# Mutating an antibody Fv against a DUF3861 family protein

A phenylalanine, followed along its strand by a tyrosine and a valine, is the landmark of this site on a DUF3861 family protein from Hyphomicrobiales. The binder is an antibody Fv. Nothing here has been tested at the bench: the structures and all changes in binding are computed.

Target sequence: MSKPVPDKAEVALEYPDKFYVGTFERSSRFEAHLEPSGLALTLERPGAEDVRKSIHLHLHYGLLAAILKEIATGVAALPGDDSLHRDQLREAVTALHDSLRTP

Starting Fv: VH: QVQLVQSGGGVVQPRRSLRLSCAASGFTFSDYGMHWVRQAPGKGLEWVAVINSDGSEKYYADSVKGRFTVSRDNSKNTLYLQMNSLRAEDTSVYYCARNLGKGIGGFIYFGGTETWGQGTLVTVSS VL: QPVLTQPPSASGSPGQRVTISCSGSSSNKRLYPVNWYQQLPGTAPKLLIYSNSKRPSGVPDRFSGSKSGTSASLAISGLQSEDEAVYYCAAIVSLSSIQYVFGGGTKLTVL

The two are predicted to dock like this:
């Protein structure tokens, strides 16, 4: 079930001869769920046929795990004064860690 | 022939407002995103704003965000820049420019601007 | 504030080749596709190169562009007196705030 995007995402599509940029903000929705092979992630802006858009990603578990390790490295290098975003991430990661610990 | 003809410039006092217009001809205006770019006297180019083909996406340079609004009327083939709370540092020649390539729905093409208007001088002076 | 850095000036003799560099504000940052513009005195800018290396119709092939790492380059071969102009690079420098930025410009003098 899709949920409102709480802040925003930017997406760029780069080709050798084209470069496109778009956003998914609070009026957009996201969906994230696990499948046997990985994470299915969708960002969608609803609307009429000429303005609606969506992005669908499927990240296999090996790539997802590699991304999580890179995030951990990046957070360790961040200044410690953004407690709001660090607490949001900590709460989410704690929930994920607890779920993985208990099959 | 592809053409952009600008109007609406002039001398205004600080903290006042002004609206620039850019009239398009020779192409399907509603297929293309449009930019505003400015150049202060004796200075370089500064990007100001972009609007996609149907007006549903707009982005602004940080220097004008909150004060300037880009808009378009596709039925009149016209691009607008509403400039509020003008400052001395907004004094520039303002250009409108059309993207080289067509946009895709809610995504804006950023592969350069080929067609430019002739420029309109805005002077903000006490 | 995000910046694209260009040398303020460049020069060359007729028939020579000159290059103009464009680099992001940090060597560790990604440089998105670069466009190049020529501006003759008193005129609107003209697009010379888009998507790092592509030429629009009507731009001669003695103008070429490239990008490597966080740096881009415009090359002008067979330099001619009419090439005397100011050259600007431009690119998206931030996706998080969608900022399109021009470099400071390079004034090319043909000797």
């Amino acid at each position: 079930m899709s949920k409102p995007v709480p802040d925003k995402a930017e997406v760029a599509l780069e080709y050798p001869d084209k470069f496109y940029v778009g956003t998914f903000e609070r009026s957009s929705r996201f969906e994230a769920h696990l499948e046997p092979s990985g994470l299915a992630l969708t960002l969608e802006r609803p609307g009429a046929e000429d303005v609606r858009k969506s992005i669908h990603l499927h990240l296999h578990y090996g790539l997802l795990a590699a991304i999580l390790k890179e995030i951990a490295t990046g957070v360790a290098a961040l200044p410690g004064d953004d407690s709001l975003h660090r607490d949001q991430l900590r709460e989410a990661v704690t929930a994920l860690h607890d779920s993985l610990r208990t099959p | 022939q592809v053409q952009l003809v600008q109007s609406g410039g002039g001398v205004v006092q600080p903290r006042r407002s002004l609206r620039l217009s850019c009239a398009a001809s020779g192409f399907t205006f509603s297929d293309y995103g449009m930019h505003w770019v400015r150049q202060a006297p004796g200075k370089g180019l500064e990007w100001v704003a972009v609007i996609n083909s149907d007006g549903s996406e707009k982005y602004y340079a940080d220097s004008v965000k909150g004060r300037f609004t880009v808009s378009r009327d596709n039925s009149k083939n016209t691009l607008y820049l509403q400039m509020n709370s003008l400052r001395a540092e907004d004094t520039s020649v303002y250009y409108c420019a059309r993207n080289l390539g067509k946009g895709i729905g809610g995504f804006i093409y950023f592969g350069g601007t080929e067609t430019w208007g002739q420029g309109t001088l805005v002077t903000v002076s006490s | 504030q995000p910046v694209l850095t260009q040398p303020p000036s460049a020069s060359g003799s007729p028939g020579q080749r000159v290059t103009i560099s464009c680099s992001g504000s940090s060597s560790n940052k990604r440089l998105y596709p670069v466009n190049w513009y020529q501006q003759l005195p008193g005129t609107a800018p003209k697009l010379l190169i888009y998507s790092n290396s592509k030429r629009p119709s009507g731009v001669p092939d003695r103008f070429s562009g490239s990008k490597s790492g966080t740096s881009a380059s415009l090359a002008i071969s067979g330099l001619q007196s009419e090439d005397e102009a100011v050259y600007y690079c431009a690119a998206i420098v931030s996706l998080s705030s969608i900022q399109y930025v021009f470099g400071g410009g390079t004034k090319l003098t043909v000797l």

Numbering is sequential along each chain, with no antibody scheme applied. H: and L: mark the heavy and light chains, and unprefixed residues belong to the target.

At the start, CDR-H3 pairs backbone to backbone with F19 and V21. The light chain gathers around F19 and D17, while CDR-H2 faces R45 and K53. Each step mutates the parent sequence, meaning the best design so far.

## Step 1: H:S56A, H:G106N, L:P33R

With H:S56A, H:G106N and L:P33R, predicted binding is far weaker. In the parent, H:S56 grazes R45 and V51, the H:G106 backbone hydrogen-bonds to K53, and L:P33 rests against E14 and F19. The mutant cannot be placed reliably, so its contacts are unknown. Replacing a glycine and a proline may disturb both loops.

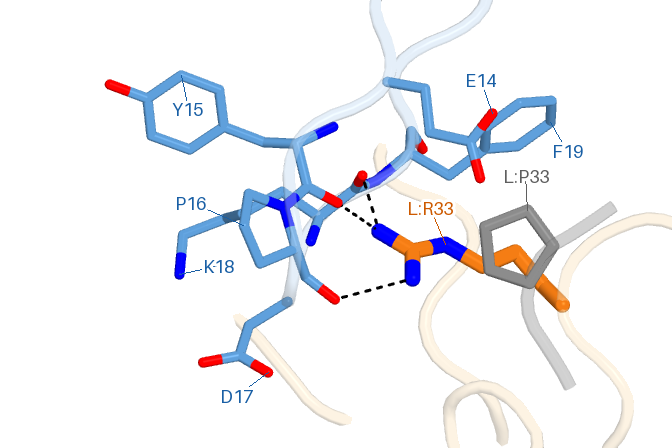
L:P33R near E14 and F19, with the old side chain gray, the new one orange and target residues blue. Dashes in these pictures mark polar contacts in a single prediction; some don't hold up in repeat predictions, and the text doesn't count them.

## Step 2: H:G105A, H:F107T, L:L95N

H:G105A, H:F107T and L:L95N come out far behind in the prediction, with no dependable complex. H:G105 only brushes D50, but H:F107 nestles among V11, Y20, V21, G22, F24 and K53, and L:L95 covers A12 and V21. Smaller or more polar side chains probably sacrifice that hydrophobic contact.

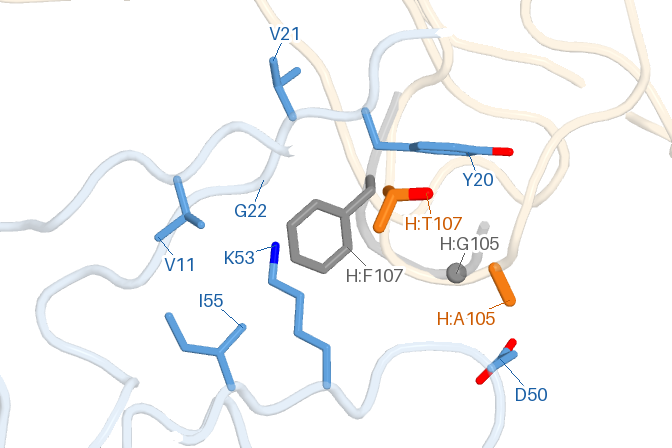
H:F107T and H:G105A with V11, Y20, V21, D50 and K53.

## Step 3: H:E57D, H:I104G, L:L95I

Predicted binding is much weaker for H:E57D, H:I104G and L:L95I, and the docking is uncertain. Aspartate keeps the charge of H:E57 but may fall short of its salt-bridge partners, R45 and K53. Glycine removes the side chain lying against Y20, and isoleucine moves the branch point beside A12 and V21.

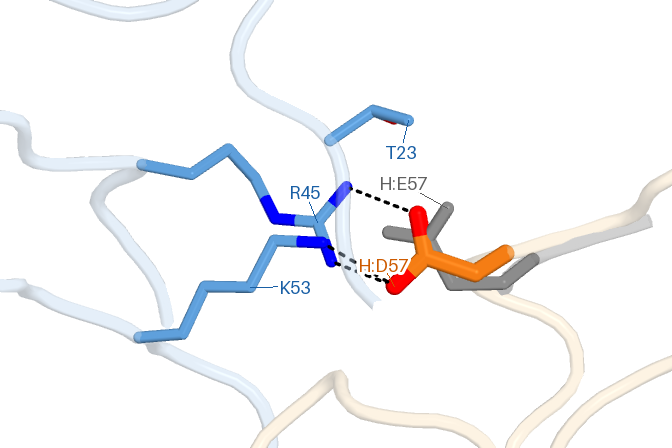
H:E57D with T23, R45 and K53.

## Step 4: H:E57Q, H:F110L, L:S96W

The combination of H:E57Q, H:F110L and L:S96W falls far behind in the prediction, without a trustworthy binding mode. It neutralizes the salt-bridging glutamate, removes a ring from V21, and adds bulk where the L:S96 backbone bonds to K8. Any of these could be responsible.

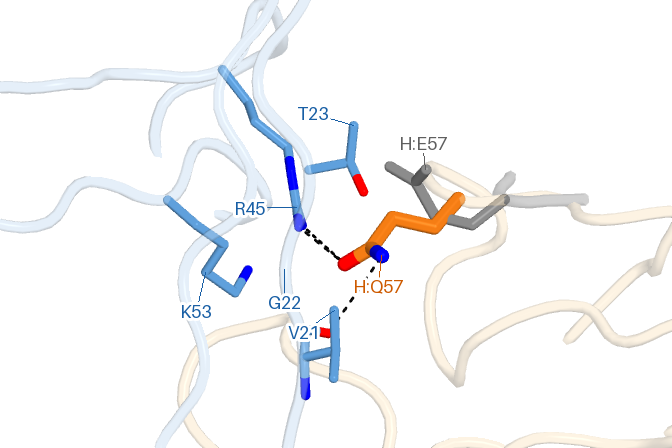
H:E57Q with T23, R45 and K53.

## Step 5: H:G106F, H:Y109A, L:I98F

H:G106F, H:Y109A and L:I98F make predicted binding far weaker, leaving the Fv's position unresolved. Alanine trims a side chain that leans on Y20, while the new rings may crowd the spots where H:G106 meets K53 and L:I98 meets E10.

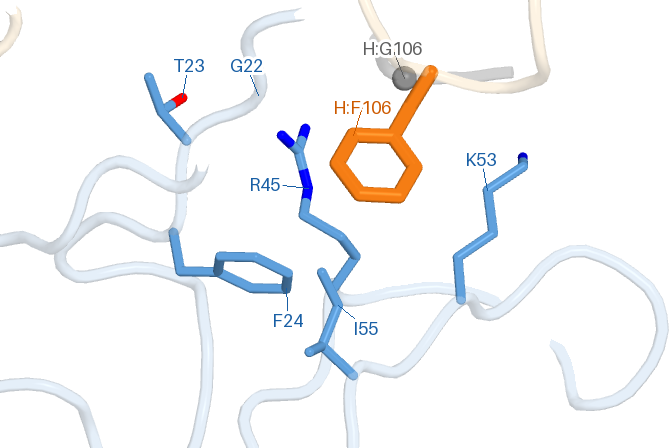
H:G106F with F24, R45, K53 and I55.

## Step 6: L:Y32M, L:S96K

L:Y32M with L:S96K comes out far behind in the prediction, and no reliable complex emerges. Methionine gives up the aromatic contact with F19, and the new lysine could be repelled by K8.

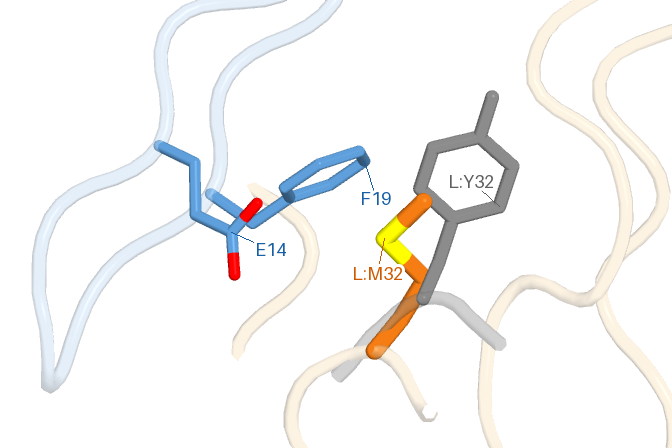
L:Y32M with E14 and F19.

## Step 7: H:G106K, L:L95I

For H:G106K and L:L95I, predicted binding is much weaker and the placement doubtful. Lysine brings positive charge toward K53, but neutral replacements of H:G106 also accompany large losses, so the loop may simply need glycine. The reshaped contact at A12 and V21 could be equally to blame.

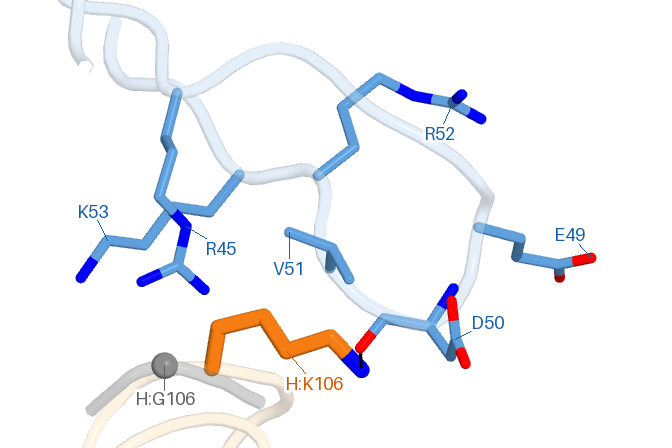
H:G106K with R45, D50 and K53.

## Step 8: H:I108L, H:Y109T

H:I108L and H:Y109T come out behind in the prediction. Leucine keeps the backbone pairing with V21, and threonine still touches Y20. Hydrogen bonds appear from H:K102 to Y20 and L:S51 to P16, but H:F107 loses V11, F24 and K53. Loosening that ring may be the greater cost.

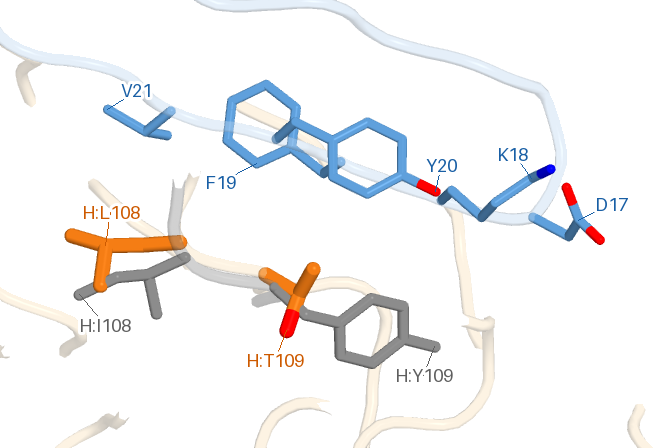
H:Y109T and H:I108L with F19, Y20 and V21.

## Step 9: L:Y32M, L:L95I, L:I98K

Together, L:Y32M, L:L95I and L:I98K give far weaker predicted binding. They alter the light chain's contacts with F19, A12, V21 and E10 at once. Lysine could pair with E10, but the modelled complex is too uncertain to tell. The starting design remains the parent.

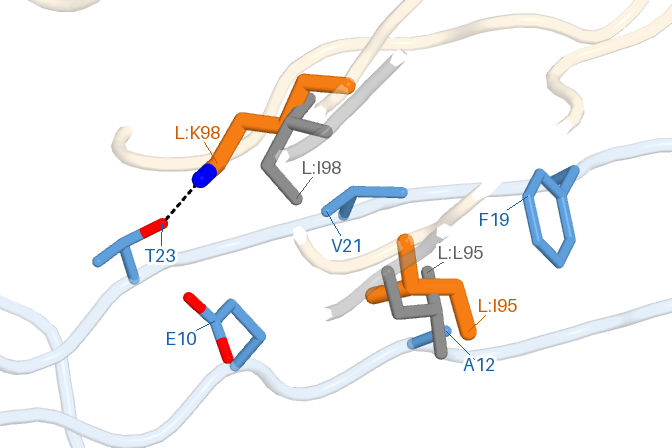
L:L95I and L:I98K with E10, A12, F19 and V21.

## Step 10: H:G101N, H:G103D, H:I108V

With H:G101N, H:G103D and H:I108V, predicted binding is stronger. Neither glycine had a steady contact; now H:N101 brushes D17 and K18, and H:D103 brushes Y20. Valine preserves the pairing with V21, and H:F107 gains L13. The loop may be better seated, though no single mutation can take the credit. All three enter the parent sequence.

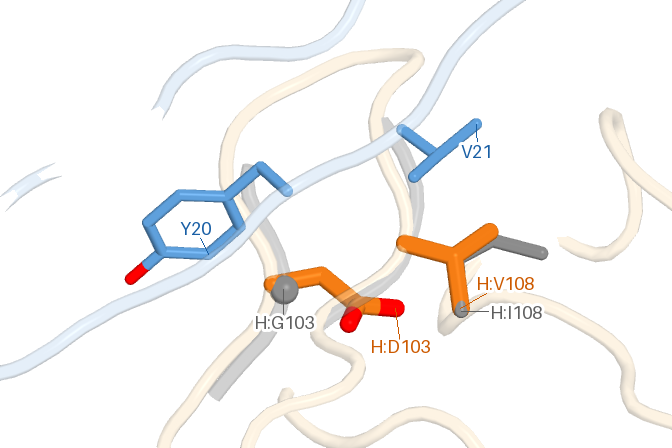
H:I108V and H:G103D with Y20 and V21.

## Step 11: H:E57Q, L:P33L, L:Y50E

H:E57Q, L:P33L and L:Y50E fall behind the new parent in the prediction. Glutamine hydrogen-bonds to R45 and the T23 backbone but forfeits the salt bridges, and the H:G106 backbone switches from K53 to R45. L:L33 keeps F19 while trading E14 for D17 and K18. Framework position L:50 loses its light touch on D17, and L:K54 also lets go of that aspartate. Poorer charge matching is a plausible cause.

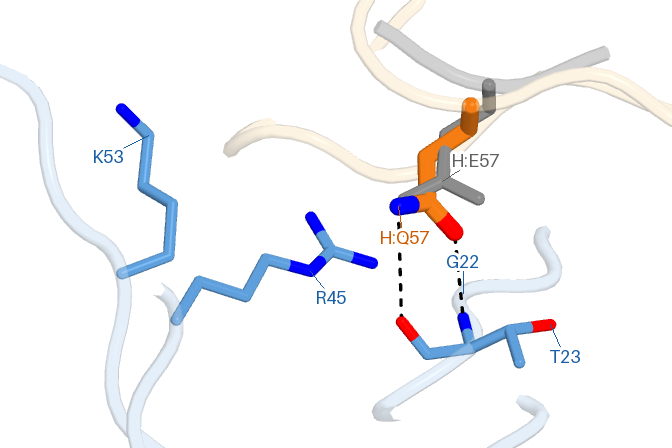
H:E57Q with T23, R45 and K53.

## Step 12: H:D103T, L:I98K

Predicted binding is weaker with H:D103T and L:I98K. Threonine loses the faint contact with Y20. Lysine gains a salt bridge to E10 and a hydrogen bond to T23, but gives up V21 and sits near the like-charged K8, while H:Y59 no longer lies against T23. Repulsion and lost packing may outweigh the new ion pair.

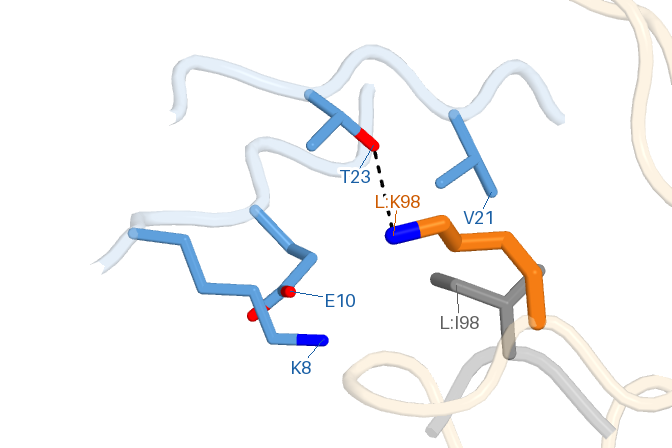
L:I98K with K8, E10, V21 and T23.

## Step 13: H:D54Q, H:F110M

H:D54Q and H:F110M come out ahead in the prediction. Glutamine settles against D50, which the aspartate only grazed, probably helped by the removal of a like charge. Methionine retains the backbone bond to F19 and the packing against F19 and V21, so the ring is dispensable here. H:S56 gains V51 and H:Y59 bonds to the T23 backbone, although L:L95 loses V21. Both mutations are carried forward.

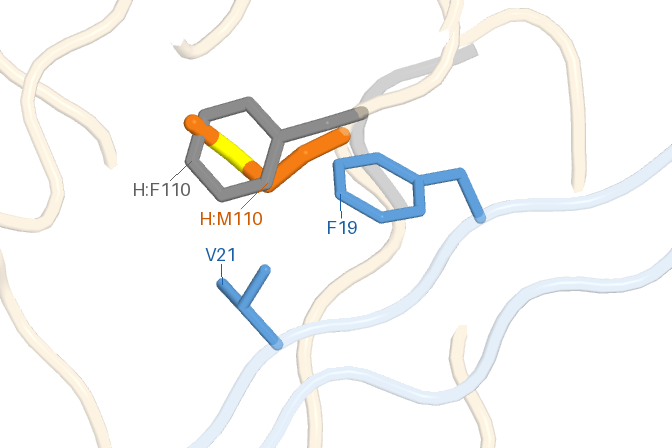
H:F110M with F19 and V21.

## Step 14: H:E57L, H:Y109V

H:E57L plus H:Y109V weakens predicted binding. Leucine cannot form salt bridges with R45 and K53 and merely skims V21, G22 and T23. Valine keeps Y20 but loses K18, and H:M110 no longer presses against F19. New contacts from H:Y59 and H:N101 apparently do not compensate.

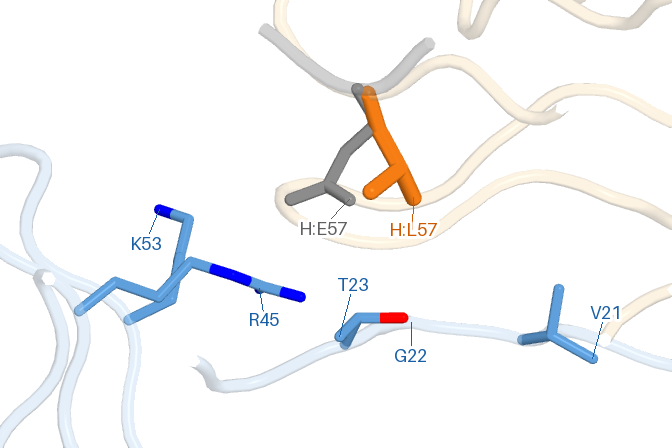
H:E57L with V21, T23, R45 and K53.

## Step 15: H:Y109Q, L:S97N

The pair H:Y109Q and L:S97N comes out ahead in the prediction. Glutamine keeps Y20 and loses K18, as valine did, and L:97 has no steady contact before or after, so local contacts do not explain the gain. Farther away, H:S56 hydrogen-bonds to R45, H:E57 bonds to the T23 backbone and H:Y59 reaches V21, while H:Q54 leaves D50. Both mutations are kept.

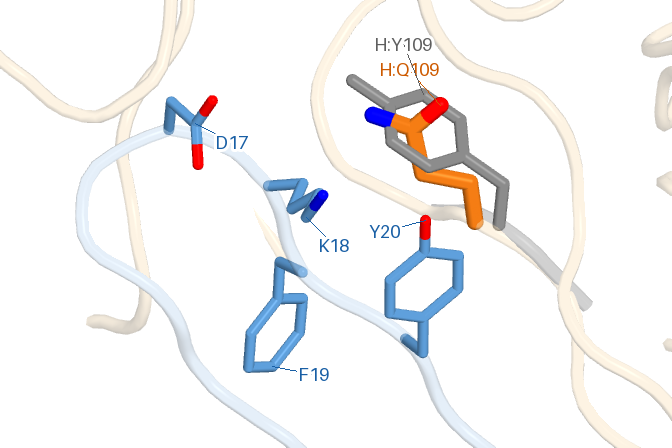
H:Y109Q with K18, F19 and Y20.

## What this target wants from a binder

The best design carries H:D54Q, H:G101N, H:G103D, H:I108V, H:Y109Q, H:F110M and L:S97N. Its predicted binding is far stronger than the starting design's, and its interface is modelled with confidence.

Final Fv: VH: QVQLVQSGGGVVQPRRSLRLSCAASGFTFSDYGMHWVRQAPGKGLEWVAVINSQGSEKYYADSVKGRFTVSRDNSKNTLYLQMNSLRAEDTSVYYCARNLNKDIGGFVQMGGTETWGQGTLVTVSS VL: QPVLTQPPSASGSPGQRVTISCSGSSSNKRLYPVNWYQQLPGTAPKLLIYSNSKRPSGVPDRFSGSKSGTSASLAISGLQSEDEAVYYCAAIVSLSNIQYVFGGGTKLTVL

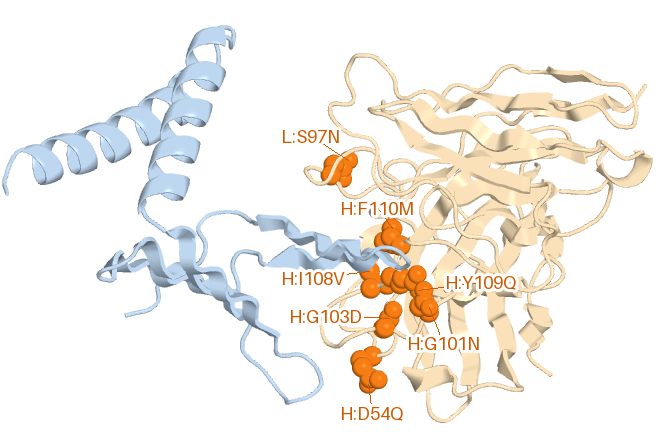
The final complex, with the target pale blue, the binder pale orange and side chains that differ from the start as orange spheres.

The predictions favor a CDR-H3 that pairs with the F19 to V21 strand through the backbones of H:108 and H:110, where valine and methionine serve well. They favor a large hydrophobic ring at H:107, reaching V11, L13 and I55, and glycine at H:106 beside K53. Y20 is covered by H:I104 and H:109, which need not be aromatic.

Around that core, the preferred design has glutamate at H:57 for R45 and K53, tyrosine at H:59 for T23, and a neutral H:54 near D50. L:Y32, L:P33 and L:I92 enclose F19, L:S51 hydrogen-bonds to the D17 backbone, and aliphatic L:L95 and L:I98 cover A12 and V21.

The predictions argue against shortening or neutralizing H:E57, replacing H:G106 or L:L95, putting lysine near K8, and stripping the rings from H:F107 or L:Y32. Because every mutation travels with others, these preferences remain inferences from combinations.